The target is a DUF910 family protein from Brevibacillus.

Target sequence: MKINPNEFDLKAFLHRFGLVIYTGDPEGDLLLIEDEIRELYELNVIDKEEFIEAMSALRSKRKAEGRE

Starting antibody Fv, numbered sequentially along each chain: VH: QVQLVQSGGEVKKPGASVKVSCKASGYHLILGHISWVRQAPGQGLEWMGWIDPNSGETNYEQKFQGRVTMTTDTSTGTAYMELRSLTSDDTAVYYCARAVTVLISERTIQLMNVWGQGTTVTVSS VL: DIQLTQSPDSLAVSLGERATINCKSSQSLYDSEINKNVFAWYQQKPGQPPKLLIYWASNLGSGVPDRFSGSGSGTDFTLTISSLQAEDVAVYYCQQFYSDPYTFGGGTKVDIK

The predicted pose of the binder on its target:
């Protein structure tokens, strides 16, 4: 079941884990955030559904940044 | 994967200060908090405080408030812990640890999953 | 401050036998917002830093053999080594990471009998 990425609040999710997306290099920051989300999943801090939702939202944000 | 490499051991006299470094190696920025934990010879583990490398915010255990300063240099990926007014009771191995952080309403949860190798500080006259 | 009391202080166990370590918290470590016991076990061998062994009370850390298990909830936690091996000789610490100051148990030294 896919979750609508636009309804998932990526900023609020990242804030729960002390993670911030820098505005100076948004593409670089998003790659680092991707690695951190994987670690959260591997350490069972988030479950599989949360992981999929966060990765989907992150992928959508990367596409939006690249098209501008 | 993050590895934490600490500065070498030090011998200090009572009343001096010590500053221990903890450098993150690899590709990643330190995005979680860095905690400092010490262990006196033959004793258990004692949490000293943490620092958020991105904001510089610190939280010190009350025992060390006023004697400890934790800082970071984000350009080098290095955290520092300075302990002042040393006594023989400060003889210990000092560890840095990277913590996966979870912010909950009024609390911060920190899972210390990566540890530095430790820095031995000996305080003797 | 949350106090953790480990028992026993030391334990001598024959090779291949079961080792059991207990840790009691002065208050519940269960967090209902994340539905987890915010509690860990560490293994420390001489001259080495602590190594994360168990997190969330029962999850095995990276590379930890399945002879290690954690159980318990709330205030009472147990670390079990089902068949003690020579490399398991170490000091074991419980830790709460529920709230600052983050505190550790006093440690349990495990030796081969």
């Amino acid at each position: 079941m896919k979750i609508n990425p636009n309804e998932f609040d990526l900023k609020a999710f990242l804030h729960r884990f002390g993670l911030v997306i820098y505005t100076g290099d948004p593409e670089g920051d998003l790659l680092l955030i991707e690695d951190e989300i994987r670690e959260l999943y591997e350490l069972n801090v988030i479950d599989k559904e949360e992981f999929i939702e966060a990765m989907s939202a992150l992928r959508s944000k990367r596409k939006a940044e690249g098209r501008e | 994967q993050v590895q934490l490499v600490q500065s070498g051991g030090e011998v200090k006299k009572p009343g001096a200060s010590v500053k221990v470094s903890c450098k993150a190696s690899g590709y990643h920025l330190i995005l979680g908090h860095i905690s400092w934990v010490r262990q006196a010879p033959g004793q258990g583990l004692e949490w000293m405080g943490w620092i958020d490398p991105n904001s510089g915010e610190t939280n010190y255990e009350q025992k060390f408030q006023g004697r400890v300063t934790m800082t970071t240099d984000t350009s080098t990926g290095t955290a520092y812990m300075e302990l002042r007014s040393l006594t023989s009771d400060d003889t210990a191995v000092y560890y840095c640890a990277r913590a996966v952080t979870v912010l909950i309403s009024e609390r911060t949860i920190q899972l210390m999953n990566v540890w530095g190798q430790g820095t031995t500080v000996t305080v003797s006259s | 401050d949350i106090q953790l009391t480990q028992s026993p202080d030391s334990l001598a166990v024959s090779l291949g036998e079961r080792a059991t370590i207990n840790c009691k918290s002065s208050q519940s470590l269960y967090d209902s917002e994340i539905n987890k016991n915010v509690f860990a076990w560490y293994q420390q061998k001489p001259g080495q830093p602590p190594k994360l062994l168990i997190y969330w009370a029962s999850n095995l850390g990276s590379g930890v053999p399945d002879r290690f298990s954690g159980s318990g909830s709330g205030t009472d936690f147990t670390l079990t080594i089902s068949s003690l091996q020579a490399e398991d000789v170490a000091v074991y610490y419980c830790q709460q990471f529920y709230s600052d100051p983050y505190t550790f148990g006093g440690g349990t030294k495990v030796d081969i009998k």

Every structure and every effect on binding here is a computed prediction, not a measurement.

Against the target, VH H28N + VL P101E makes for a far worse predicted binder than the starting design. Neither H28 in CDR-H1 nor P101 in CDR-L3 has a steady contact with the target, yet the candidate cannot be reliably placed on it. The contacts don't explain this, and the starting design remains the parent sequence.

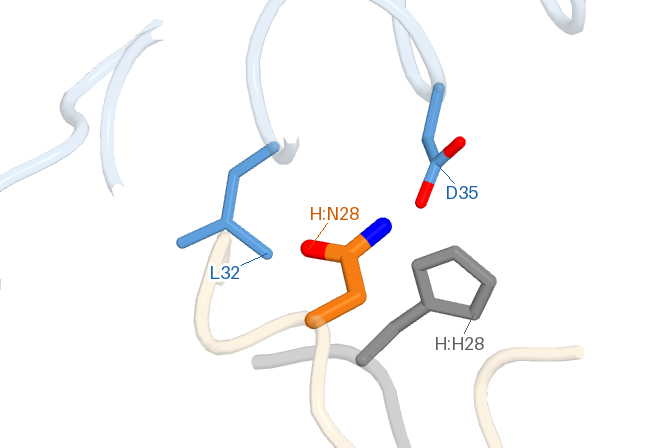
VH H28N is shown near target L32 and D35, with the old side chain gray, the new one orange and target residues blue. Dashes in these pictures mark polar contacts in a single prediction; only those that persist from model to model count as bonds in the text.

Taken as a pair, VH R98Y + L111Y appears to strongly disfavor binding in the prediction. In the parent's CDR-H3, R98 forms salt bridges with target E36 and E39, and L111 rests against target L43. With the tyrosines, no dependable binding mode emerges. Lost charge and added bulk are both plausible causes, and neither mutation is kept.

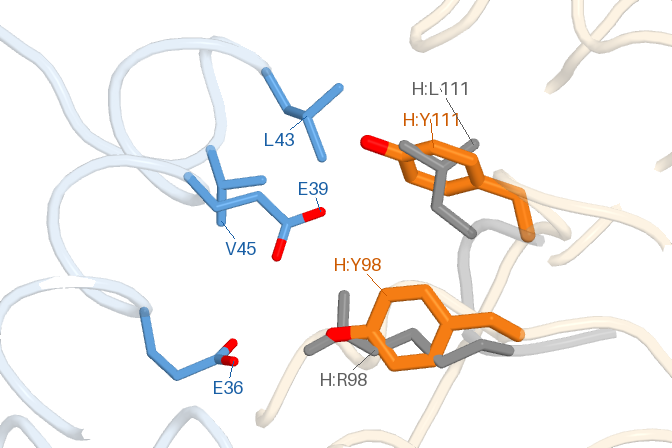
VH R98Y + L111Y is laid onto the parent's pose beside target E36, E39, L43 and V45.

Consider VH L31F + V102I, which tends to leave predicted binding alone. L31 in CDR-H1 only grazes target L19, L32 and E36, whereas phenylalanine packs against them. In CDR-H3, isoleucine keeps the valine's contact with target F17 and also reaches V45. The extra packing brings no evident benefit, so the parent sequence stays.

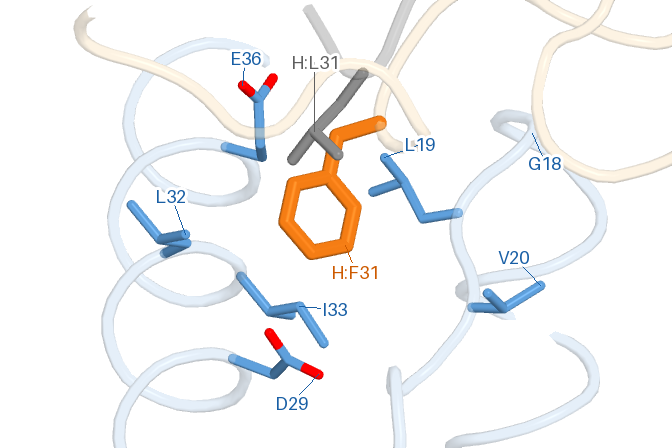
VH L31F is shown among target L19, L32, E36 and their neighbors.

Given VH L103Q + VL Y55E, the candidate is expected to roughly equal the parent sequence in binding, and is set aside. Glutamine in CDR-H3 loses the leucine's contact with target H15 but keeps the packing and main-chain hydrogen bond with R16. At the VL framework position, glutamate still lies against target L43, and its hydrogen bond goes to N44 instead of the E42 backbone. Elsewhere, VH L31 and N54 pick up target I21, and VH V100 picks up target L40.

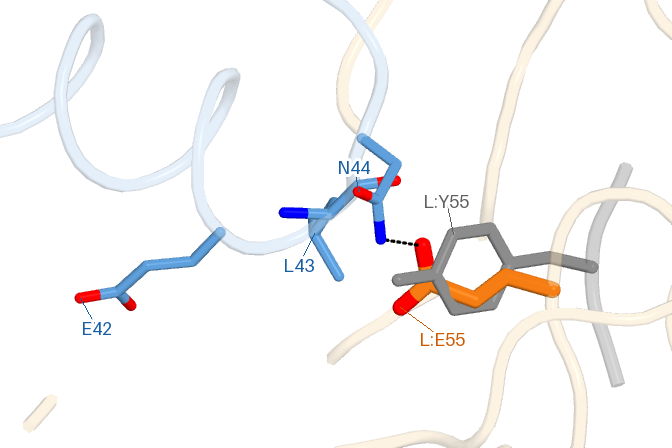
VL Y55E is shown with target E42, L43 and N44.

VH H28F + L103Y leaves the binder's modelled hold on the target about as it was, and the parent sequence stands. VH position 28 has no steady contact with either side chain. Tyrosine at 103 behaves like the glutamine, giving up target H15 while keeping the packing and backbone hydrogen bond with R16. A bond between main chains needs no particular side chain, which may explain the tolerance.

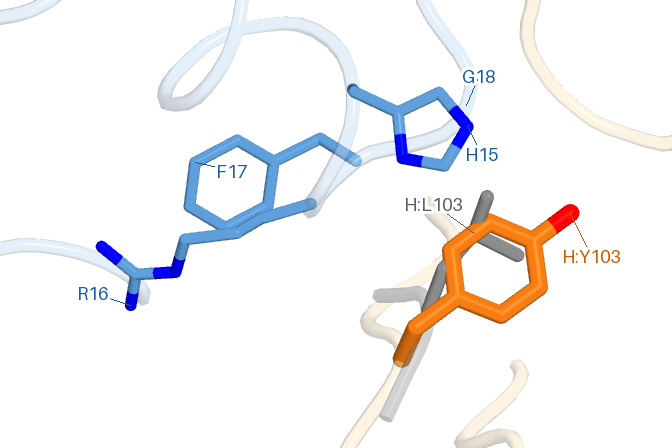
VH L103Y is shown beside target H15, R16, F17 and G18.

For the VH G32R + N113H candidate, predicted binding improves greatly. Where glycine in CDR-H1 makes no steady contact, arginine forms salt bridges with target E36 and E39, packs against L19 and E36, and hydrogen-bonds to the F17 backbone. Histidine in CDR-H3 keeps the asparagine's hydrogen bond to target E39 and adds packing against E39 and L43. More positive charge beside these helical glutamates is an attractive explanation, though the histidine may contribute too. This becomes the parent sequence.

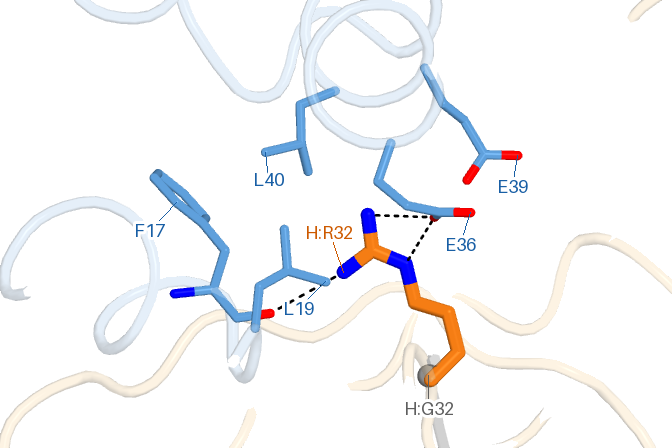
VH G32R is shown with target F17, L19, E36, E39 and L40.

Against the target, VH R98K + V102E makes for an essentially unchanged binder in the prediction. Lysine preserves the arginine's salt bridges to target E36 and E39, suggesting that either cation can serve. Glutamate at VH 102 lies against target F17 as valine does, and adds a salt bridge to R16. The mutations may each be neutral or may offset one another, and the pair is not carried forward.

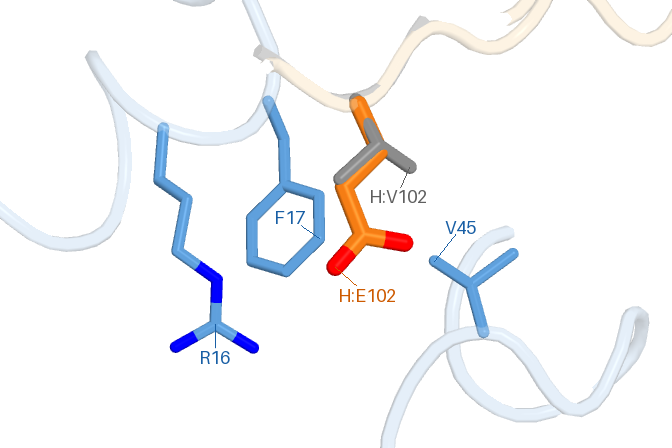
VH V102E is shown with target R16, F17 and V45.

Taken together, VH R98H + VL N59S appears to disfavor modelled binding, and is dropped. VL position 59, in CDR-L2, only brushes target N44 before and after. Histidine at VH 98, shorter than arginine and mostly neutral, loses the salt bridges to target E36 and E39. VH R32 also loses its bond to target F17, while VH L111 and H113 stop packing against target L43 and E39, respectively. The missing charge is the likelier cause.

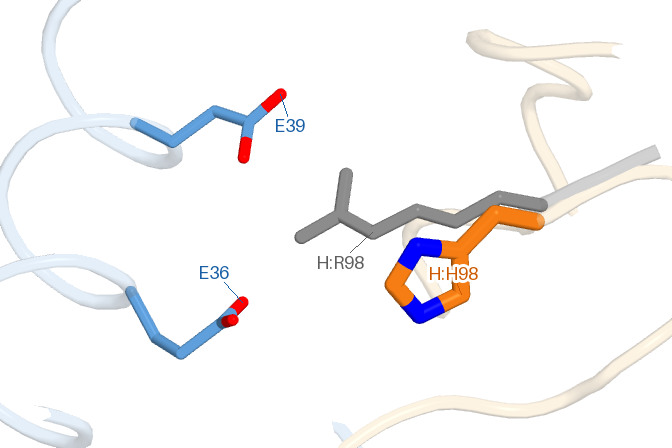
VH R98H is shown with target E36 and E39.

Consider VH V102E + L103K, which tends to improve predicted binding and becomes the parent sequence. Glutamate again adds a salt bridge to target R16 while staying against F17. Lysine gives up target H15 but retains the packing and backbone bond with R16.

The interface also adjusts farther away. VH I30 and L31 settle against target I21, and VH N54 bonds to the target V20 backbone. Meanwhile VH R32 loses its bond to target F17 and its packing against L19, and VH H113 loses its bond to target E39. Since the same R16 salt bridge brings no net gain alongside VH R98K, it cannot take sole credit.

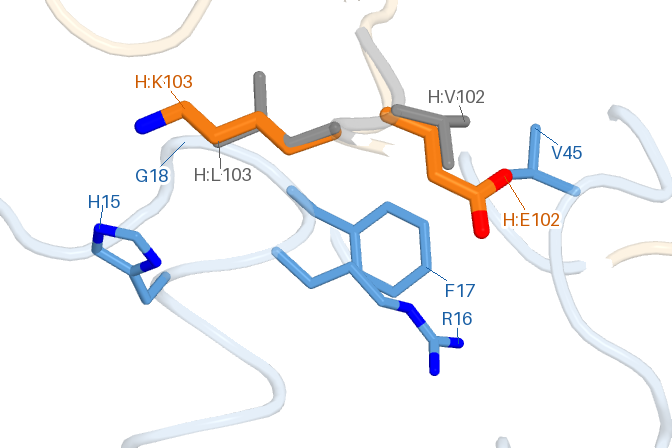
VH V102E + L103K is shown with target H15, R16, F17 and V45.

Given VH H28N + R32H, the candidate is expected to bind about as well as the parent sequence, which is retained. VH position 28 now contacts target L32, whether histidine or asparagine. Histidine at VH 32 packs against and hydrogen-bonds to target E36 but lacks the arginine's salt bridges. VH R98 also loses its bridge to E36, and VH L31 its packing against target I21 and E36. The contacts don't explain why these losses cost so little.

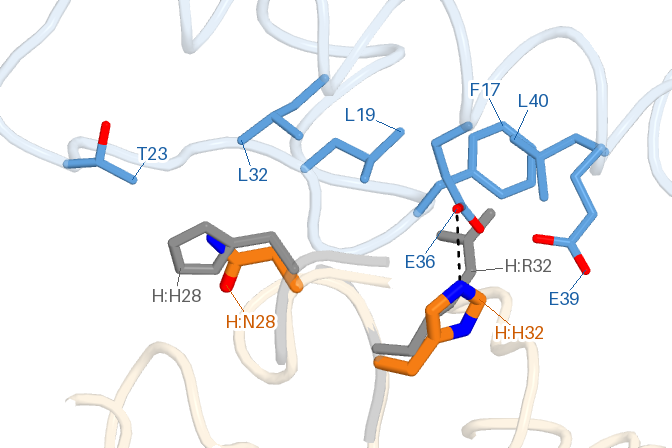
VH H28N + R32H is shown with target residues including L32, E36 and E39.

VH I30M + R32K leaves the predicted hold on the target looser than the parent's, and is not kept. Lysine maintains the salt bridges to target E36 and E39 but not the arginine's hydrogen bond to the E36 backbone. Methionine in CDR-H1 only skims target I21, where isoleucine packs, and VH N54 loses its bond to target V20. With the charge conserved, the cost may lie in a poorer fit along this target loop.

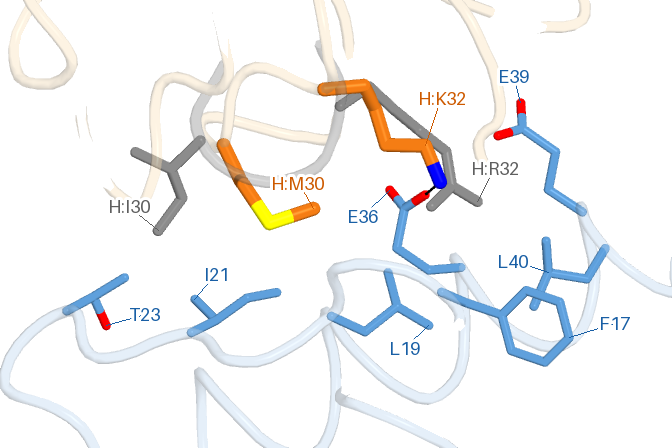
VH I30M + R32K is shown with target residues including I21, E36 and E39.

For the VH N54I + T101E candidate, computed binding deteriorates sharply, so the parent sequence stays. N54 in CDR-H2 bonds to the target V20 backbone and lies against I21, while T101 in CDR-H3 lightly touches target R16 and F17. The candidate has no trustworthy placement to compare. Isoleucine's side chain cannot hydrogen-bond, and glutamate may put charge where it is poorly accommodated; either could be responsible.

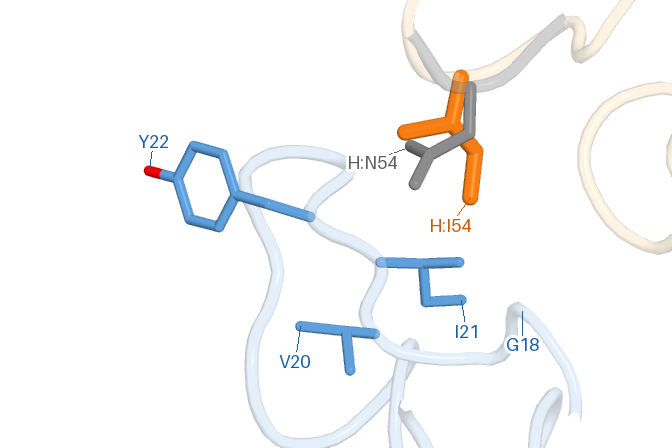
VH N54I is laid onto the parent's pose beside target G18, V20, I21 and Y22.

Against the target, VH L31Y + V100W makes for a much worse predicted binder, and is discarded. In the parent, L31 fits against target I21, L32 and E36, and V100 in CDR-H3 against target L43. With both aromatics, no convincing complex forms. Crowding is a reasonable guess. The earlier tolerance of phenylalanine at VH 31 casts some suspicion on the tryptophan, although that comes from a different parent.

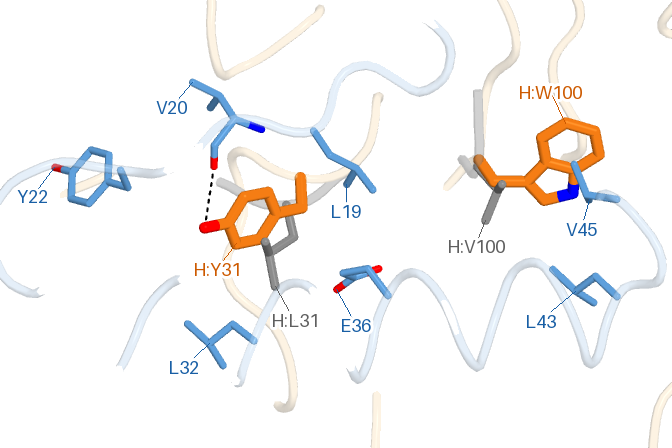
VH L31Y + V100W is shown with target residues including L32, E36 and L43.

Taken as a pair, VH L31V + L111F appears to heavily disfavor predicted binding. The shorter valine keeps target E36 but no longer reaches I21 or L32, and phenylalanine loses the leucine's contact with target L43. VH I30 and N54 also come away from target I21, and VL K36 loses its bond to the target V45 backbone. New contacts, such as VH R32 against target L19, apparently fail to compensate. Both leucines stay in the parent sequence.

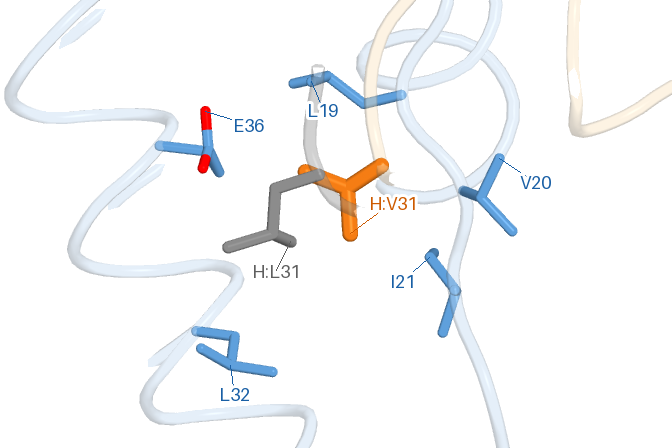
VH L31V is shown with target L19, V20, I21, L32 and E36.

Consider VH E102V + H113Y, which tends to worsen modelled binding severely and is not adopted. Valine keeps target F17 but gives up the R16 salt bridge. Tyrosine retains the histidine's contact with target L43 and adds packing and a hydrogen bond with E39. Farther off, VH I30 and L31 leave target I21, I30 moves onto target Y22, and VH N54 trades its bond to target V20 for bonds to G18 and Y22. Both the lost salt bridge and this shift along the loop may matter.

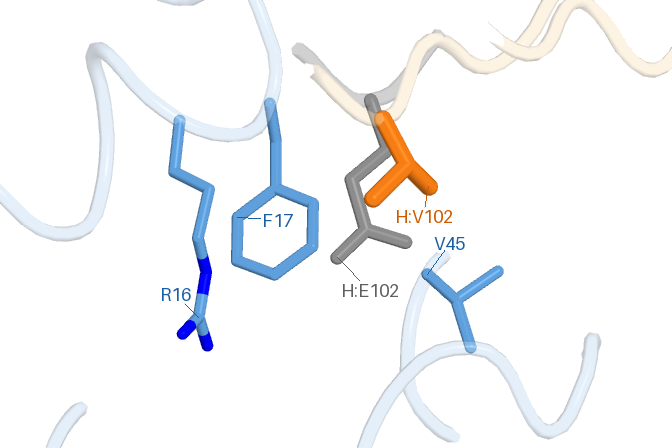
VH E102V is shown with target R16, F17 and V45.

Given VH L31P + R32I, the candidate is expected to fall far short of the parent sequence, which stands. Proline makes only glancing contact with target G18, L19 and L32 in place of the leucine's packing, and may distort CDR-H1. Isoleucine still touches target E36 but offers no salt bridge or side-chain hydrogen bond. VH N54 and VL K36 lose their bonds to target V20 and V45, and VH H28 leaves target L32, although VH V100 gains target L40.

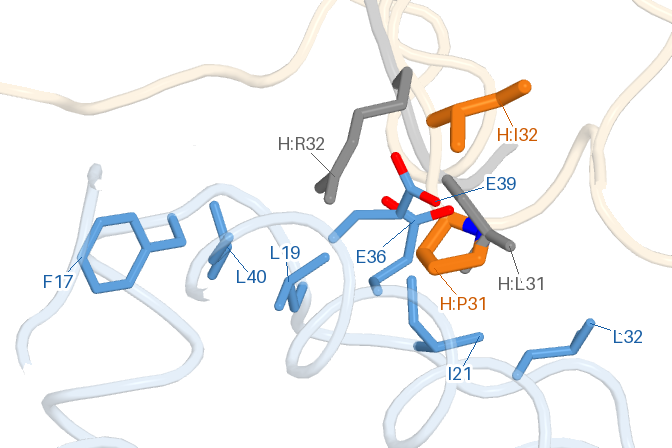
VH L31P + R32I is shown with target residues including I21, L32, E36 and E39.

VH E102V + E106P leaves the predicted hold on the target looser, and the parent sequence is kept. Valine again preserves the contact with target F17 and forfeits the R16 salt bridge. Position 106 in CDR-H3 has no steady contact either way. VH I30 loses target I21, and VL K36 its bond to target V45. Both candidates carrying this reversion suffer, which argues for glutamate, though proline could also alter the loop's shape.

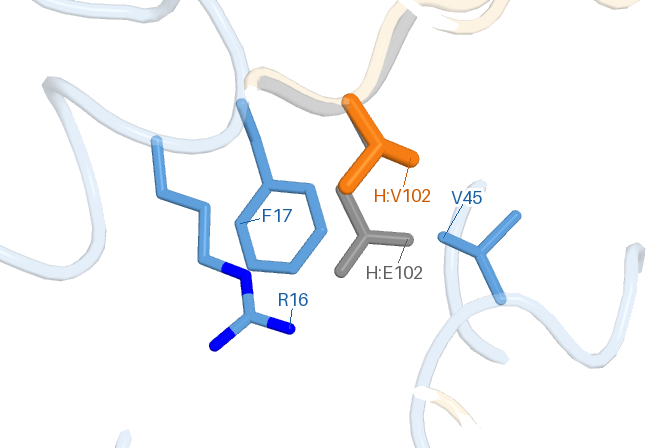
VH E102V is shown beside target R16, F17 and V45.

The best design overall carries VH G32R + V102E + L103K + N113H, with VL unchanged. It is predicted to bind far better than the start, and its modelled interface is of moderate confidence.

Final sequence: VH: QVQLVQSGGEVKKPGASVKVSCKASGYHLILRHISWVRQAPGQGLEWMGWIDPNSGETNYEQKFQGRVTMTTDTSTGTAYMELRSLTSDDTAVYYCARAVTEKISERTIQLMHVWGQGTTVTVSS VL: DIQLTQSPDSLAVSLGERATINCKSSQSLYDSEINKNVFAWYQQKPGQPPKLLIYWASNLGSGVPDRFSGSGSGTDFTLTISSLQAEDVAVYYCQQFYSDPYTFGGGTKVDIK

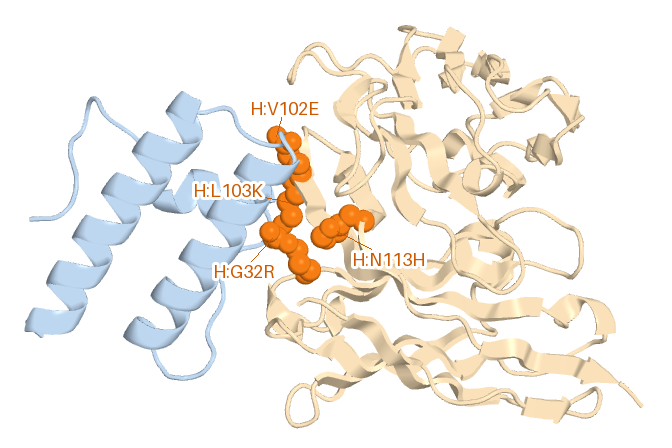
The final complex is shown with the target pale blue, the binder pale orange and the side chains that differ from the start as orange spheres.

The predictions favor a binder that meets target E36 and E39 with positive charge. That means arginine at VH 98, where lysine also seems workable, and arginine at VH 32, where histidine is tolerated. Target R16 and F17 are best met by glutamate at VH 102, paired with lysine at 103, a position whose backbone bond survives varied side chains.

Around these charges, the predictions favor moderately sized hydrophobic residues: VH I30 and L31 against target I21, and VH V100 and L111 against target L43, joined there by VH H113 and VL Y55. Hydrogen bonds to the target backbone complete the interface, from VH N54 to V20, VL K36 to N44 and V45, and VL W56 to L43.

Because every candidate pairs its mutations, advice on single positions remains an inference. With that caveat, the predictions argue against removing the charge at VH 98 or 102, placing large aromatics at VH 100 or 111, putting valine or proline at VH 31, or making VH 32 or 54 hydrophobic. They favor preserving the fit around target I21 and L43 over simply adding bulk.